A minibinder against a phosphoribulokinase/uridine kinase domain-containing protein

The site on this phosphoribulokinase/uridine kinase domain-containing protein poses a mixed chemical problem. An exposed strand offers backbone hydrogen bonds, while tyrosine and isoleucine side chains lie beside it among charged lysines. A binder has to cover nonpolar surface while accommodating polar neighbours. All structures and binding outcomes here are computed, not measured.

Target sequence: MIKILGDKKIFKKEHFKIKDLILPKIIKKYYHCNMVVTIGGESGTGKTEVASLLQESLWENNRIRCKIIHEDDYYIVLWNERNKLRKKSGINSVGMNEIDWLKINKIVDDFKNEKKKLYVQRIHKYTNSIEYVITNSKYIDILIIEGLYTNNLDRKDFGIYLEGTYKDTKKFREERQKEVINNFRIKVLKQEHKEVLKTKKMSDLIIPFLNKVK

Starting binder, 66 residues: MERDLSEELVEEVLREMRKVMKDVDVRVYIDGDDLLVLFVPDGSNVPYDVILKLLEVLEEMYERSR

Computed backbone of the complex, before any changes:
């Protein structure tokens, strides 16, 4: 990769199995343009990888075009200041309220109202800069929104919840080297678990955590 | 700017934005069919409705140049 936006992807066979479970259900529900799909779950459950595999498969198999929106690009407080604020405010500040739902909901509303252009946000982690992507919604059949709490979105058409707790995902999180592993990060993961679990009841499809192949 | 956009109009828009968002610069890139707009520094002090107005102007200029 010449330019790195967001987290590095490492594809495991479990991700392909999850994609294969989801793909037919999306195809069955896809009747016309402007479908909103959410992929939610805790850190390390494979949300980003599964979203990418779904996008690829929907295009290759069905010529269905997907745009992926990453919830991680919509934190109100940028990455370099987020943990400082969490420590000041206390661990209970970690959760859904850290996400700029006004911006995400505007994208969903614009997409469903068939606005010609969508204004999507990306965060440049290394420069801590905000990049706006102006994209033609005419070329988007499915909007995939992936992130911890995405099943909380009211206007989703199909919500997918990937099971797996911070304990289940430890090895995969370490392999990705996404985060510094320390006691504060563990406290954050525990609080995220509580917050993510609240969204499970709002999902349409729950994918159990897939262990290694026996 | 990476495209043959009206430099005069772009400079006028940036001049008006500079009144609202001191010391912020805008970089524009093209990636396939997408127009990418990067704020330097991060643009966190710019009101979002101002950002949306700039994006609308840049999008219109880009569509005319296509």
């Amino acid at each position: 990769m010449i330019k790195i936006l967001g987290d590095k992807k490492i594809f495991k066979k479990e991700h392909f199995k999850i994609k294969d479970l989801i793909l037919p259900k999306i195809i069955k529900k896809y009747y016309h343009c402007n479908m909103v799909v959410t992929i939610g779950g805790e850190s390390g459950t494979g949300k980003t990888e599964v979203a990418s595999l779904l996008q690829e498969s929907l295009w290759e198999n069905n010529r269905i075009r997907c745009k992926i929106i990453h919830e991680d690009d919509y934190y109100i407080v940028l990455w370099n200041e987020r943990n400082k604020l969490r420590k000041k405010s206390g661990i209970n500040s970690v959760g859904m309220n850290e996400i700029d739902w006004l911006k995400i909901n505007k994208i969903v509303d614009d997409f469903k109202n068939e606005k010609k252009k969508l204004y999507v946000q990306r965060i440049h982690k290394y420069t801590n800069s905000i990049e706006y992507v102006i994209t033609n919604s005419k070329y988007i059949d499915i909007l995939i929104i992936e992130g911890l709490y995405t099943n909380n979105l009211d206007r989703k058409d199909f919500g997918i919840y990937l099971e797996g707790t911070y304990k289940d995902t430890k090895k995969f999180r370490e392999e990705r080297q996404k985060e510094v592993i320390n006691n504060f990060r563990i406290k954050v993961l525990k609080q995220e678990h509580k917050e993510v679990l609240k969204t499970k009841k709002m999902s349409d499809l729950i994918i159990p955590f897939l262990n290694k192949v026996k | 700017m990476e495209r043959d956009l009206s430099e005069e109009l772009v400079e006028e828009v940036l001049r008006e934005m500079r009144k609202v968002m001191k010391d912020v610069d805008v970089r524009v890139y093209i990636d396939g069919d997408d127009l990418l707009v990067l704020f330097v520094p991060d643009g966190s002090n710019v009101p979002y409705d101002v950002i949306l107005k700039l994006l609308e102007v840049l999008e219109e200029m880009y569509e005319r140049s296509r």

The binder pairs its second strand with target residues Ile130 to Ile134 and lays its second helix across target Tyr119, Tyr132 and Ile134. Each mutant is made from, and compared with, the best binder so far, called the working design. All mutations are in the binder.

Mutant 1. Adding Leu35Phe and Leu55Phe should make binding weaker. Strand residue Leu35 rests on target Ile134, and helix residue Leu55 lies against target Tyr119, Tyr132 and Ile134. The mutant has no reliable modelled position on the target. The rings may crowd this patch, but neither can be blamed alone.

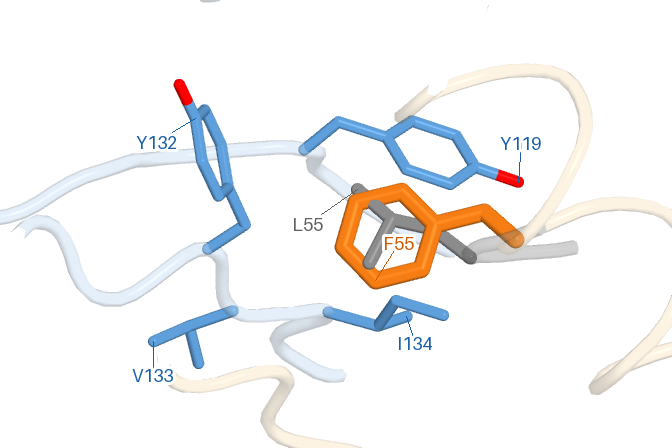
Leu55Phe near target Tyr119, Tyr132 and Ile134, with the old side chain gray, the new one orange and target residues blue. Dashes in these pictures mark polar contacts in a single prediction; the text goes by what most predictions agree on, which may be fewer bonds.

Mutant 2. The Asp42Ile mutant looks like a wash in predicted binding. Loop residue Asp42 touches target Leu78; isoleucine also reaches Asn128, Ser129 and Ile130, bonding to the Asn128 backbone. The binder shifts, however, and its Val37 loses backbone pairing with target Tyr132 as its Leu36 gains pairing with Ile134. Gains and losses may cancel, and Asp42 stays.

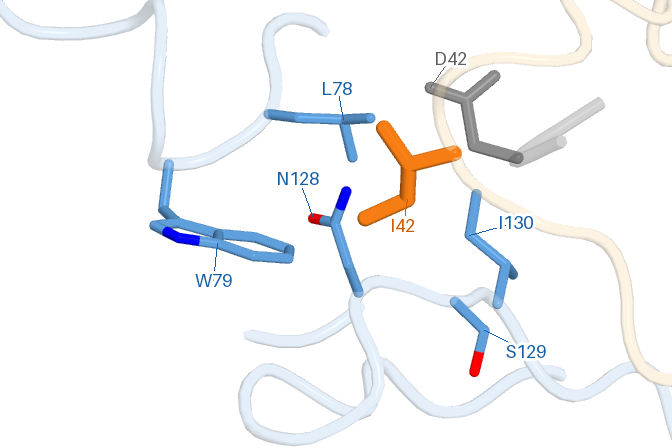
Asp42Ile near target Leu78, Asn128, Ser129 and Ile130.

Mutant 3. With Leu55Arg, the binder is predicted to hold the target far less tightly. Leucine nestles among target Tyr119, Tyr132 and Ile134, whereas the arginine mutant finds no dependable placement. Burying a long, charged side chain in this largely nonpolar patch is probably costly.

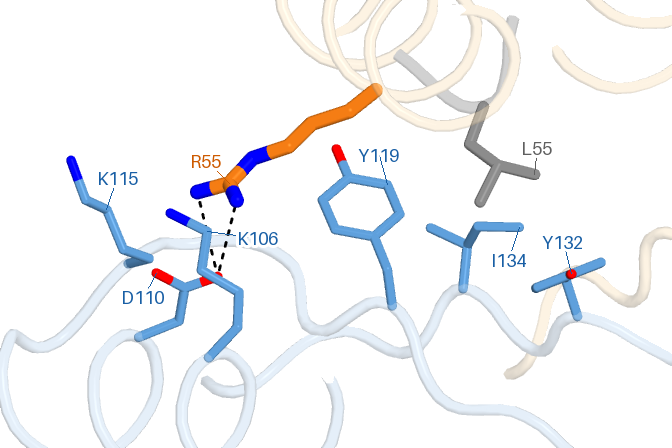
Leu55Arg near target Tyr119, Tyr132 and Ile134.

Mutant 4. For the Glu56Trp variant, computed binding is on par with the working design. Helix residue Glu56 lies against target Tyr119, but tryptophan only grazes it. The large ring apparently finds little extra surface to cover, and the mutation is not kept.

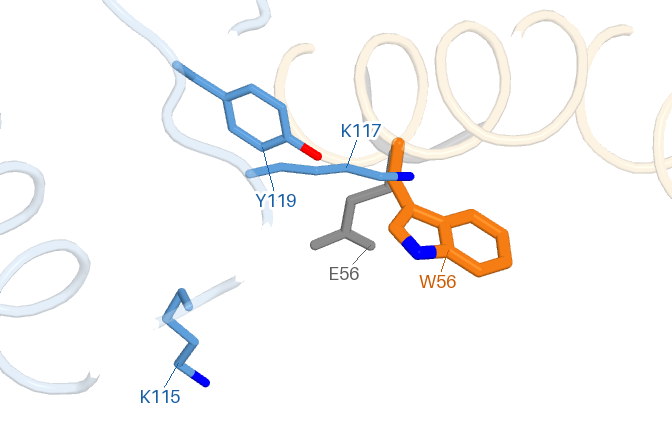
Glu56Trp near target Lys117 and Tyr119.

Mutant 5. Given Asp42Glu and Tyr48Met, the binder is expected to bind much worse. Asp42 touches target Leu78, while Tyr48, in the helix, meets target Lys103 and Tyr132. The mutant cannot be placed with confidence. Losing the aromatic ring is a plausible cause, although the paired mutation leaves that unsettled.

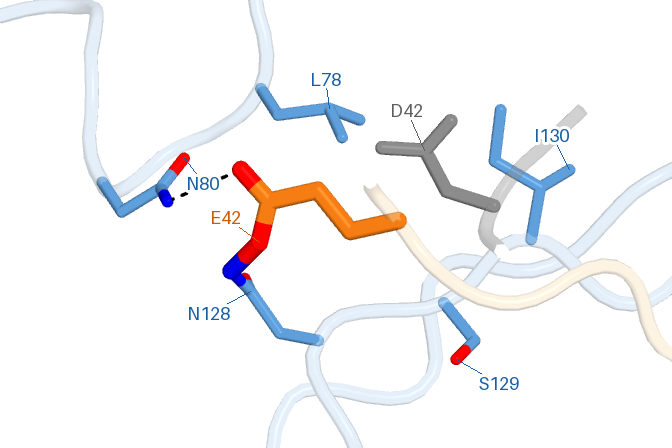
Asp42Glu near target Leu78, Asn128 and Ile130.

Mutant 6. Adding Asp34Phe and Leu38His should leave predicted binding about the same. On the binder's strand, Phe34 still covers target Val133 and Thr135 but lacks aspartate's hydrogen bond to Thr135. His38 keeps leucine's contacts with target Ser129 and Glu131 and adds a hydrogen bond to Ser129. One bond may offset the other; neither mutation is retained.

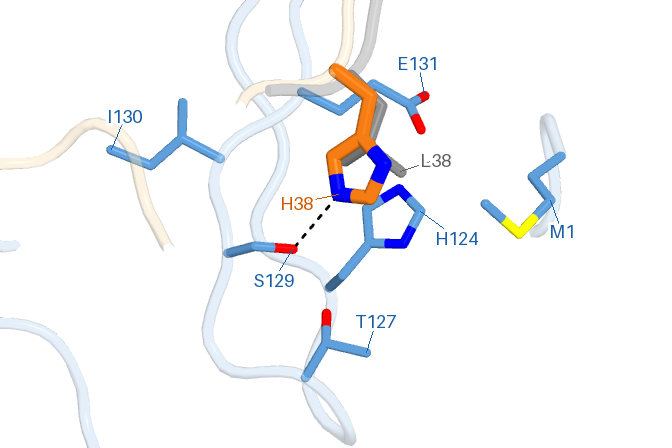
Leu38His near target His124, Ser129 and Glu131.

Mutant 7. The Glu2Pro and Glu56Gln mutant looks like an improvement in the prediction. Position 2, near the binder's N-terminus, has no lasting target contact in either form, and Gln56 meets target Tyr119 as glutamate does. Binder Pro41 gains a backbone hydrogen bond to target Ser129, but the contacts do not reveal which mutation helps. Both enter the working design.

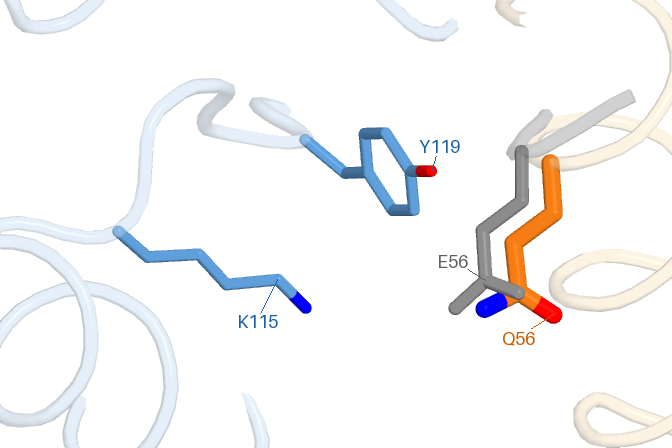
Glu56Gln near target Lys115 and Tyr119.

Mutant 8. With Tyr48Thr, the modelled binder appears to bind far less tightly. Tyrosine spans target Lys103 and Tyr132, and without it no convincing complex emerges. Threonine is probably too short to bridge them, and its β-branched side chain also suits a helix poorly.

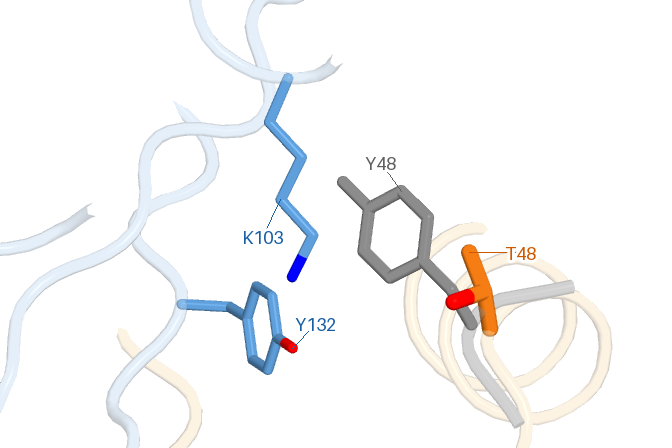
Tyr48Thr near target Lys103 and Tyr132.

Mutant 9. For the Gln56Arg and Glu63Ala variant, predicted binding is weaker than the working design's. Arg56 preserves the contact with target Tyr119. Further along the helix, Glu63 forms a salt bridge with target Lys117, which alanine cannot reach. The lost charge pair is the likelier explanation, though adding arginine near target lysines could also contribute.

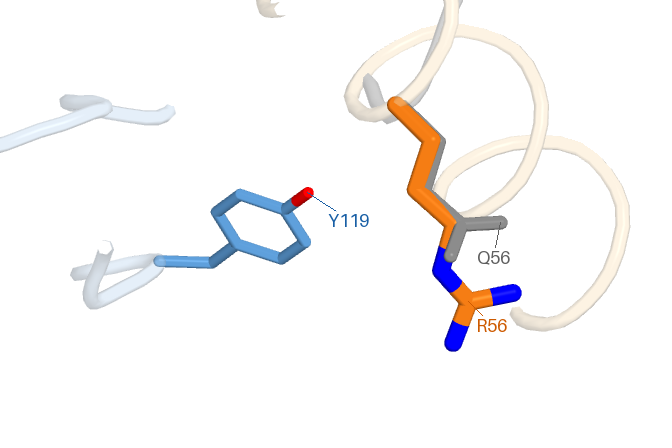
Gln56Arg beside target Tyr119.

Mutant 10. If given Ser44Gly and Leu55Phe, the binder is expected to bind far worse. Loop residue Ser44 only brushes target Leu78 and Ile130, while Leu55 fills the patch at Tyr119, Tyr132 and Ile134. No trustworthy arrangement results. Phe55 recurs from mutant 1, suggesting crowding, but glycine might also loosen the loop.

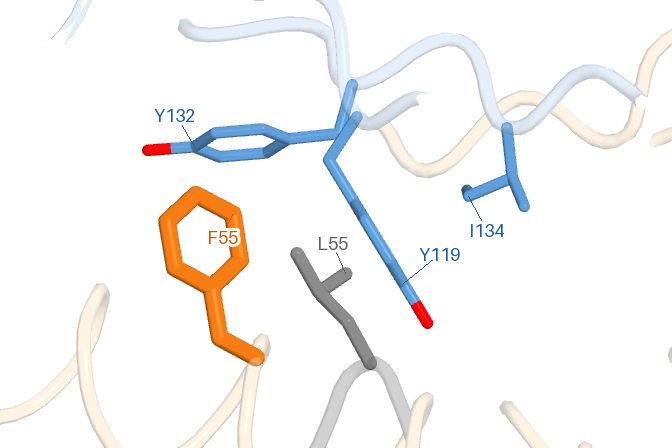
Leu55Phe near target Tyr119, Tyr132 and Ile134.

Mutant 11. Adding Asp33Tyr and Leu35Phe should weaken predicted binding. Loop residue Asp33 touches target Tyr139; tyrosine also reaches Arg65, Lys67 and Ile140 and bonds to the Asn136 backbone. Phe35 keeps its hold on target Ile134 and adds Lys117. Yet the binder shifts, costing its Val37 the backbone bond to target Tyr132, and its Leu38 the contact with Glu131. The new surface may not repay the disturbed strand, although a similar shift is tolerated in mutant 2.

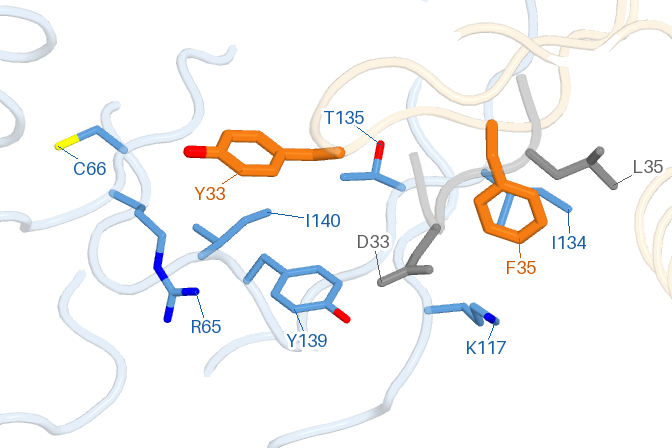
Asp33Tyr and Leu35Phe near target Arg65, Lys117, Ile134 and Tyr139, with the old binder laid onto the new pose.

Mutant 12. The Glu59Gln mutant looks like a large step backward in computed binding. In the working design, helix residue Glu59 lies against target Lys117 and Ile134 and hydrogen-bonds to Tyr119. Glutamine keeps the packing but loses that bond. Since the shapes are so similar, the carboxylate probably matters, as a hydrogen-bond acceptor and as a negative charge near lysine.

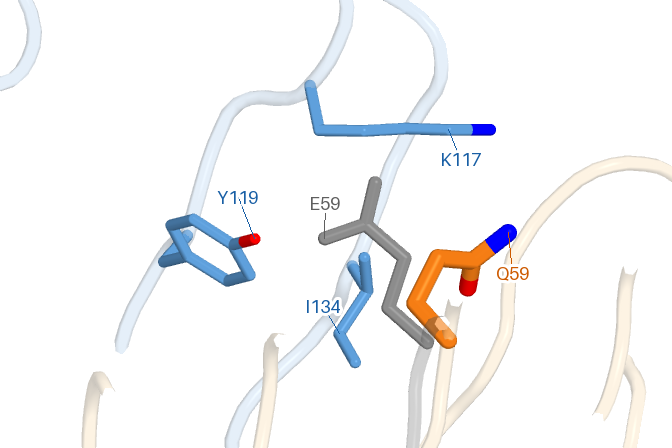
Glu59Gln near target Lys117, Tyr119 and Ile134.

Mutant 13. With Leu38Tyr, the binder is predicted to grip the target more tightly. Leucine simply rests on target Glu131; tyrosine does so while hydrogen-bonding to both His124 and Glu131. Its reach and hydroxyl seem to suit this polar patch. That apparently outweighs losses elsewhere, including backbone bonds from binder Phe39 and Pro41 to target Ile130 and Ser129. Tyr38 joins the working design.

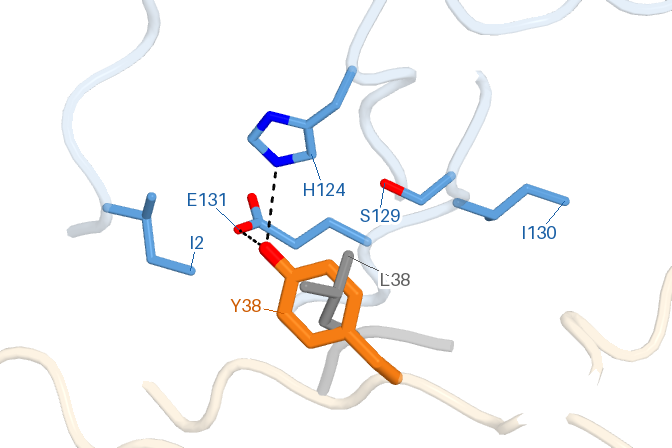
Leu38Tyr near target His124, Ser129 and Glu131.

Mutant 14. For the Asp42His and Glu59Gln variant, modelled binding is far weaker than the working design's. His42 gives up aspartate's faint contacts around target Leu78, and Gln59 again lacks the bond to target Tyr119. Binder Tyr38 also loses its bond to target His124. Mutant 12 suggests that Glu59Gln could account for the drop by itself.

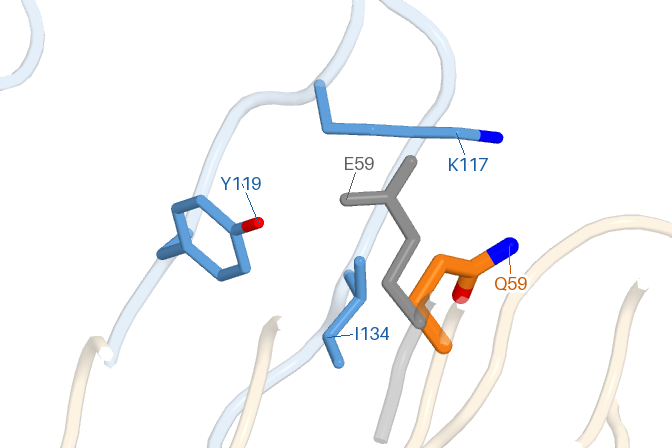
Glu59Gln near target Lys117, Tyr119 and Ile134.

Mutant 15. Given Ile51Ser and Glu59Phe, the binder is expected to bind much worse. Helix residue Ile51 leans on target Tyr132, and Glu59 bonds to target Tyr119. The mutant settles into no reliable complex. Serine removes nonpolar bulk and phenylalanine removes the carboxylate, so either could be responsible.

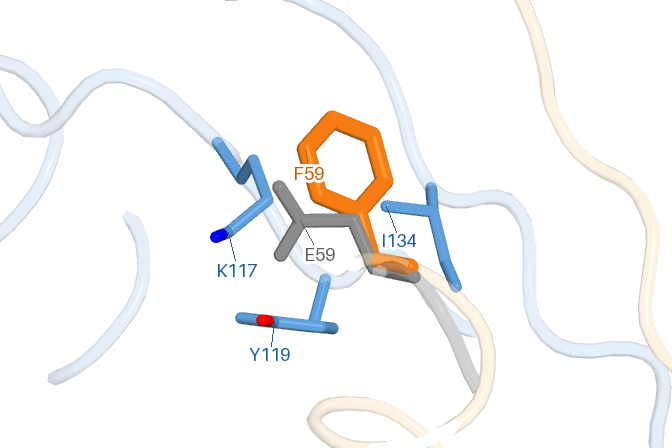
Glu59Phe near target Lys117, Tyr119 and Ile134.

Mutant 16. Adding Glu59Leu should make predicted binding far weaker. Leucine might cover target Ile134, but it can neither bond to Tyr119 nor complement Lys117 as glutamate does, and the binder's placement becomes uncertain. Together with the glutamine result, this suggests that packing alone is insufficient here.

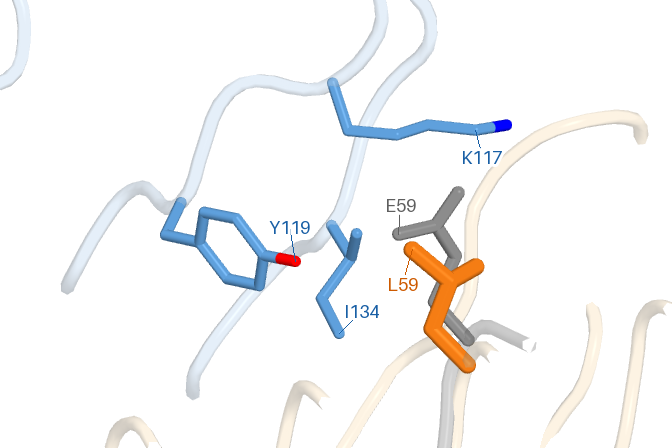
Glu59Leu near target Lys117, Tyr119 and Ile134.

Mutant 17. The Asp33Asn mutant looks like a large improvement in predicted binding. Asparagine touches target Tyr139 just as aspartate does. Elsewhere, binder Val37 gains side-chain contact with target Tyr132 and Ile134, and binder Leu58 with Ile134. Removing the loop charge may let the binder seat more snugly, though the local contacts do not explain why. Asn33 is kept.

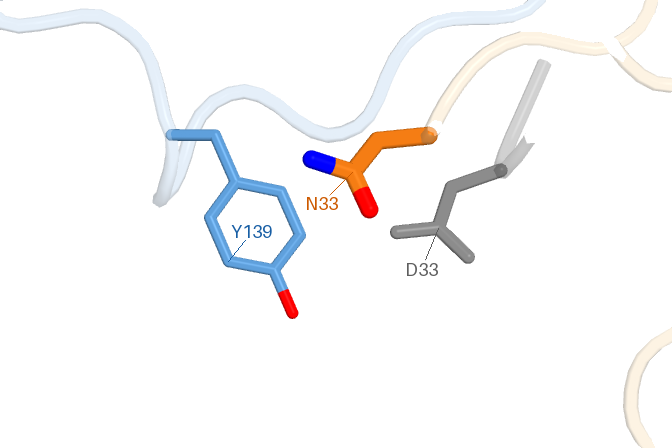
Asp33Asn beside target Tyr139.

This last mutant is the best design overall. It carries Glu2Pro, Asp33Asn, Leu38Tyr and Glu56Gln, has a confidently modelled interface, and is predicted to bind far better than the starting binder.

Final binder: MPRDLSEELVEEVLREMRKVMKDVDVRVYIDGNDLLVYFVPDGSNVPYDVILKLLQVLEEMYERSR

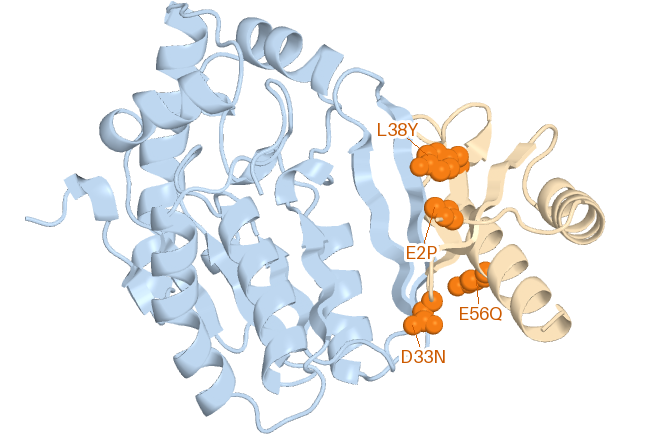
The final complex, with the target pale blue, the binder pale orange and side chains that differ from the start as orange spheres.

The predictions favor a binder whose strand pairs with target Tyr132 and Ile134 through the backbones of Val37 and Leu35. Around this pairing, the binder's aliphatic Ile51, Leu52, Leu55 and Leu58 cover the surface formed by target Tyr119, Tyr132 and Ile134, and its Tyr48 reaches target Lys103.

At the margins, they favor well-matched polar groups on the binder: tyrosine at 38 for target His124 and Glu131, neutral asparagine at 33 beside Tyr139, and glutamates at 59 and 63 near Lys117. The case for Glu59 is strong, although its bond to Tyr119 is not seen in the final model; the case for Glu63 rests on a paired mutation. Binder position 56 is more forgiving.

The changes to avoid, by these predictions, are arginine and probably phenylalanine at 55, a short side chain at 48, and loss of the carboxylate at 59. Extra contacts that come with a shifted strand bring no predicted gain.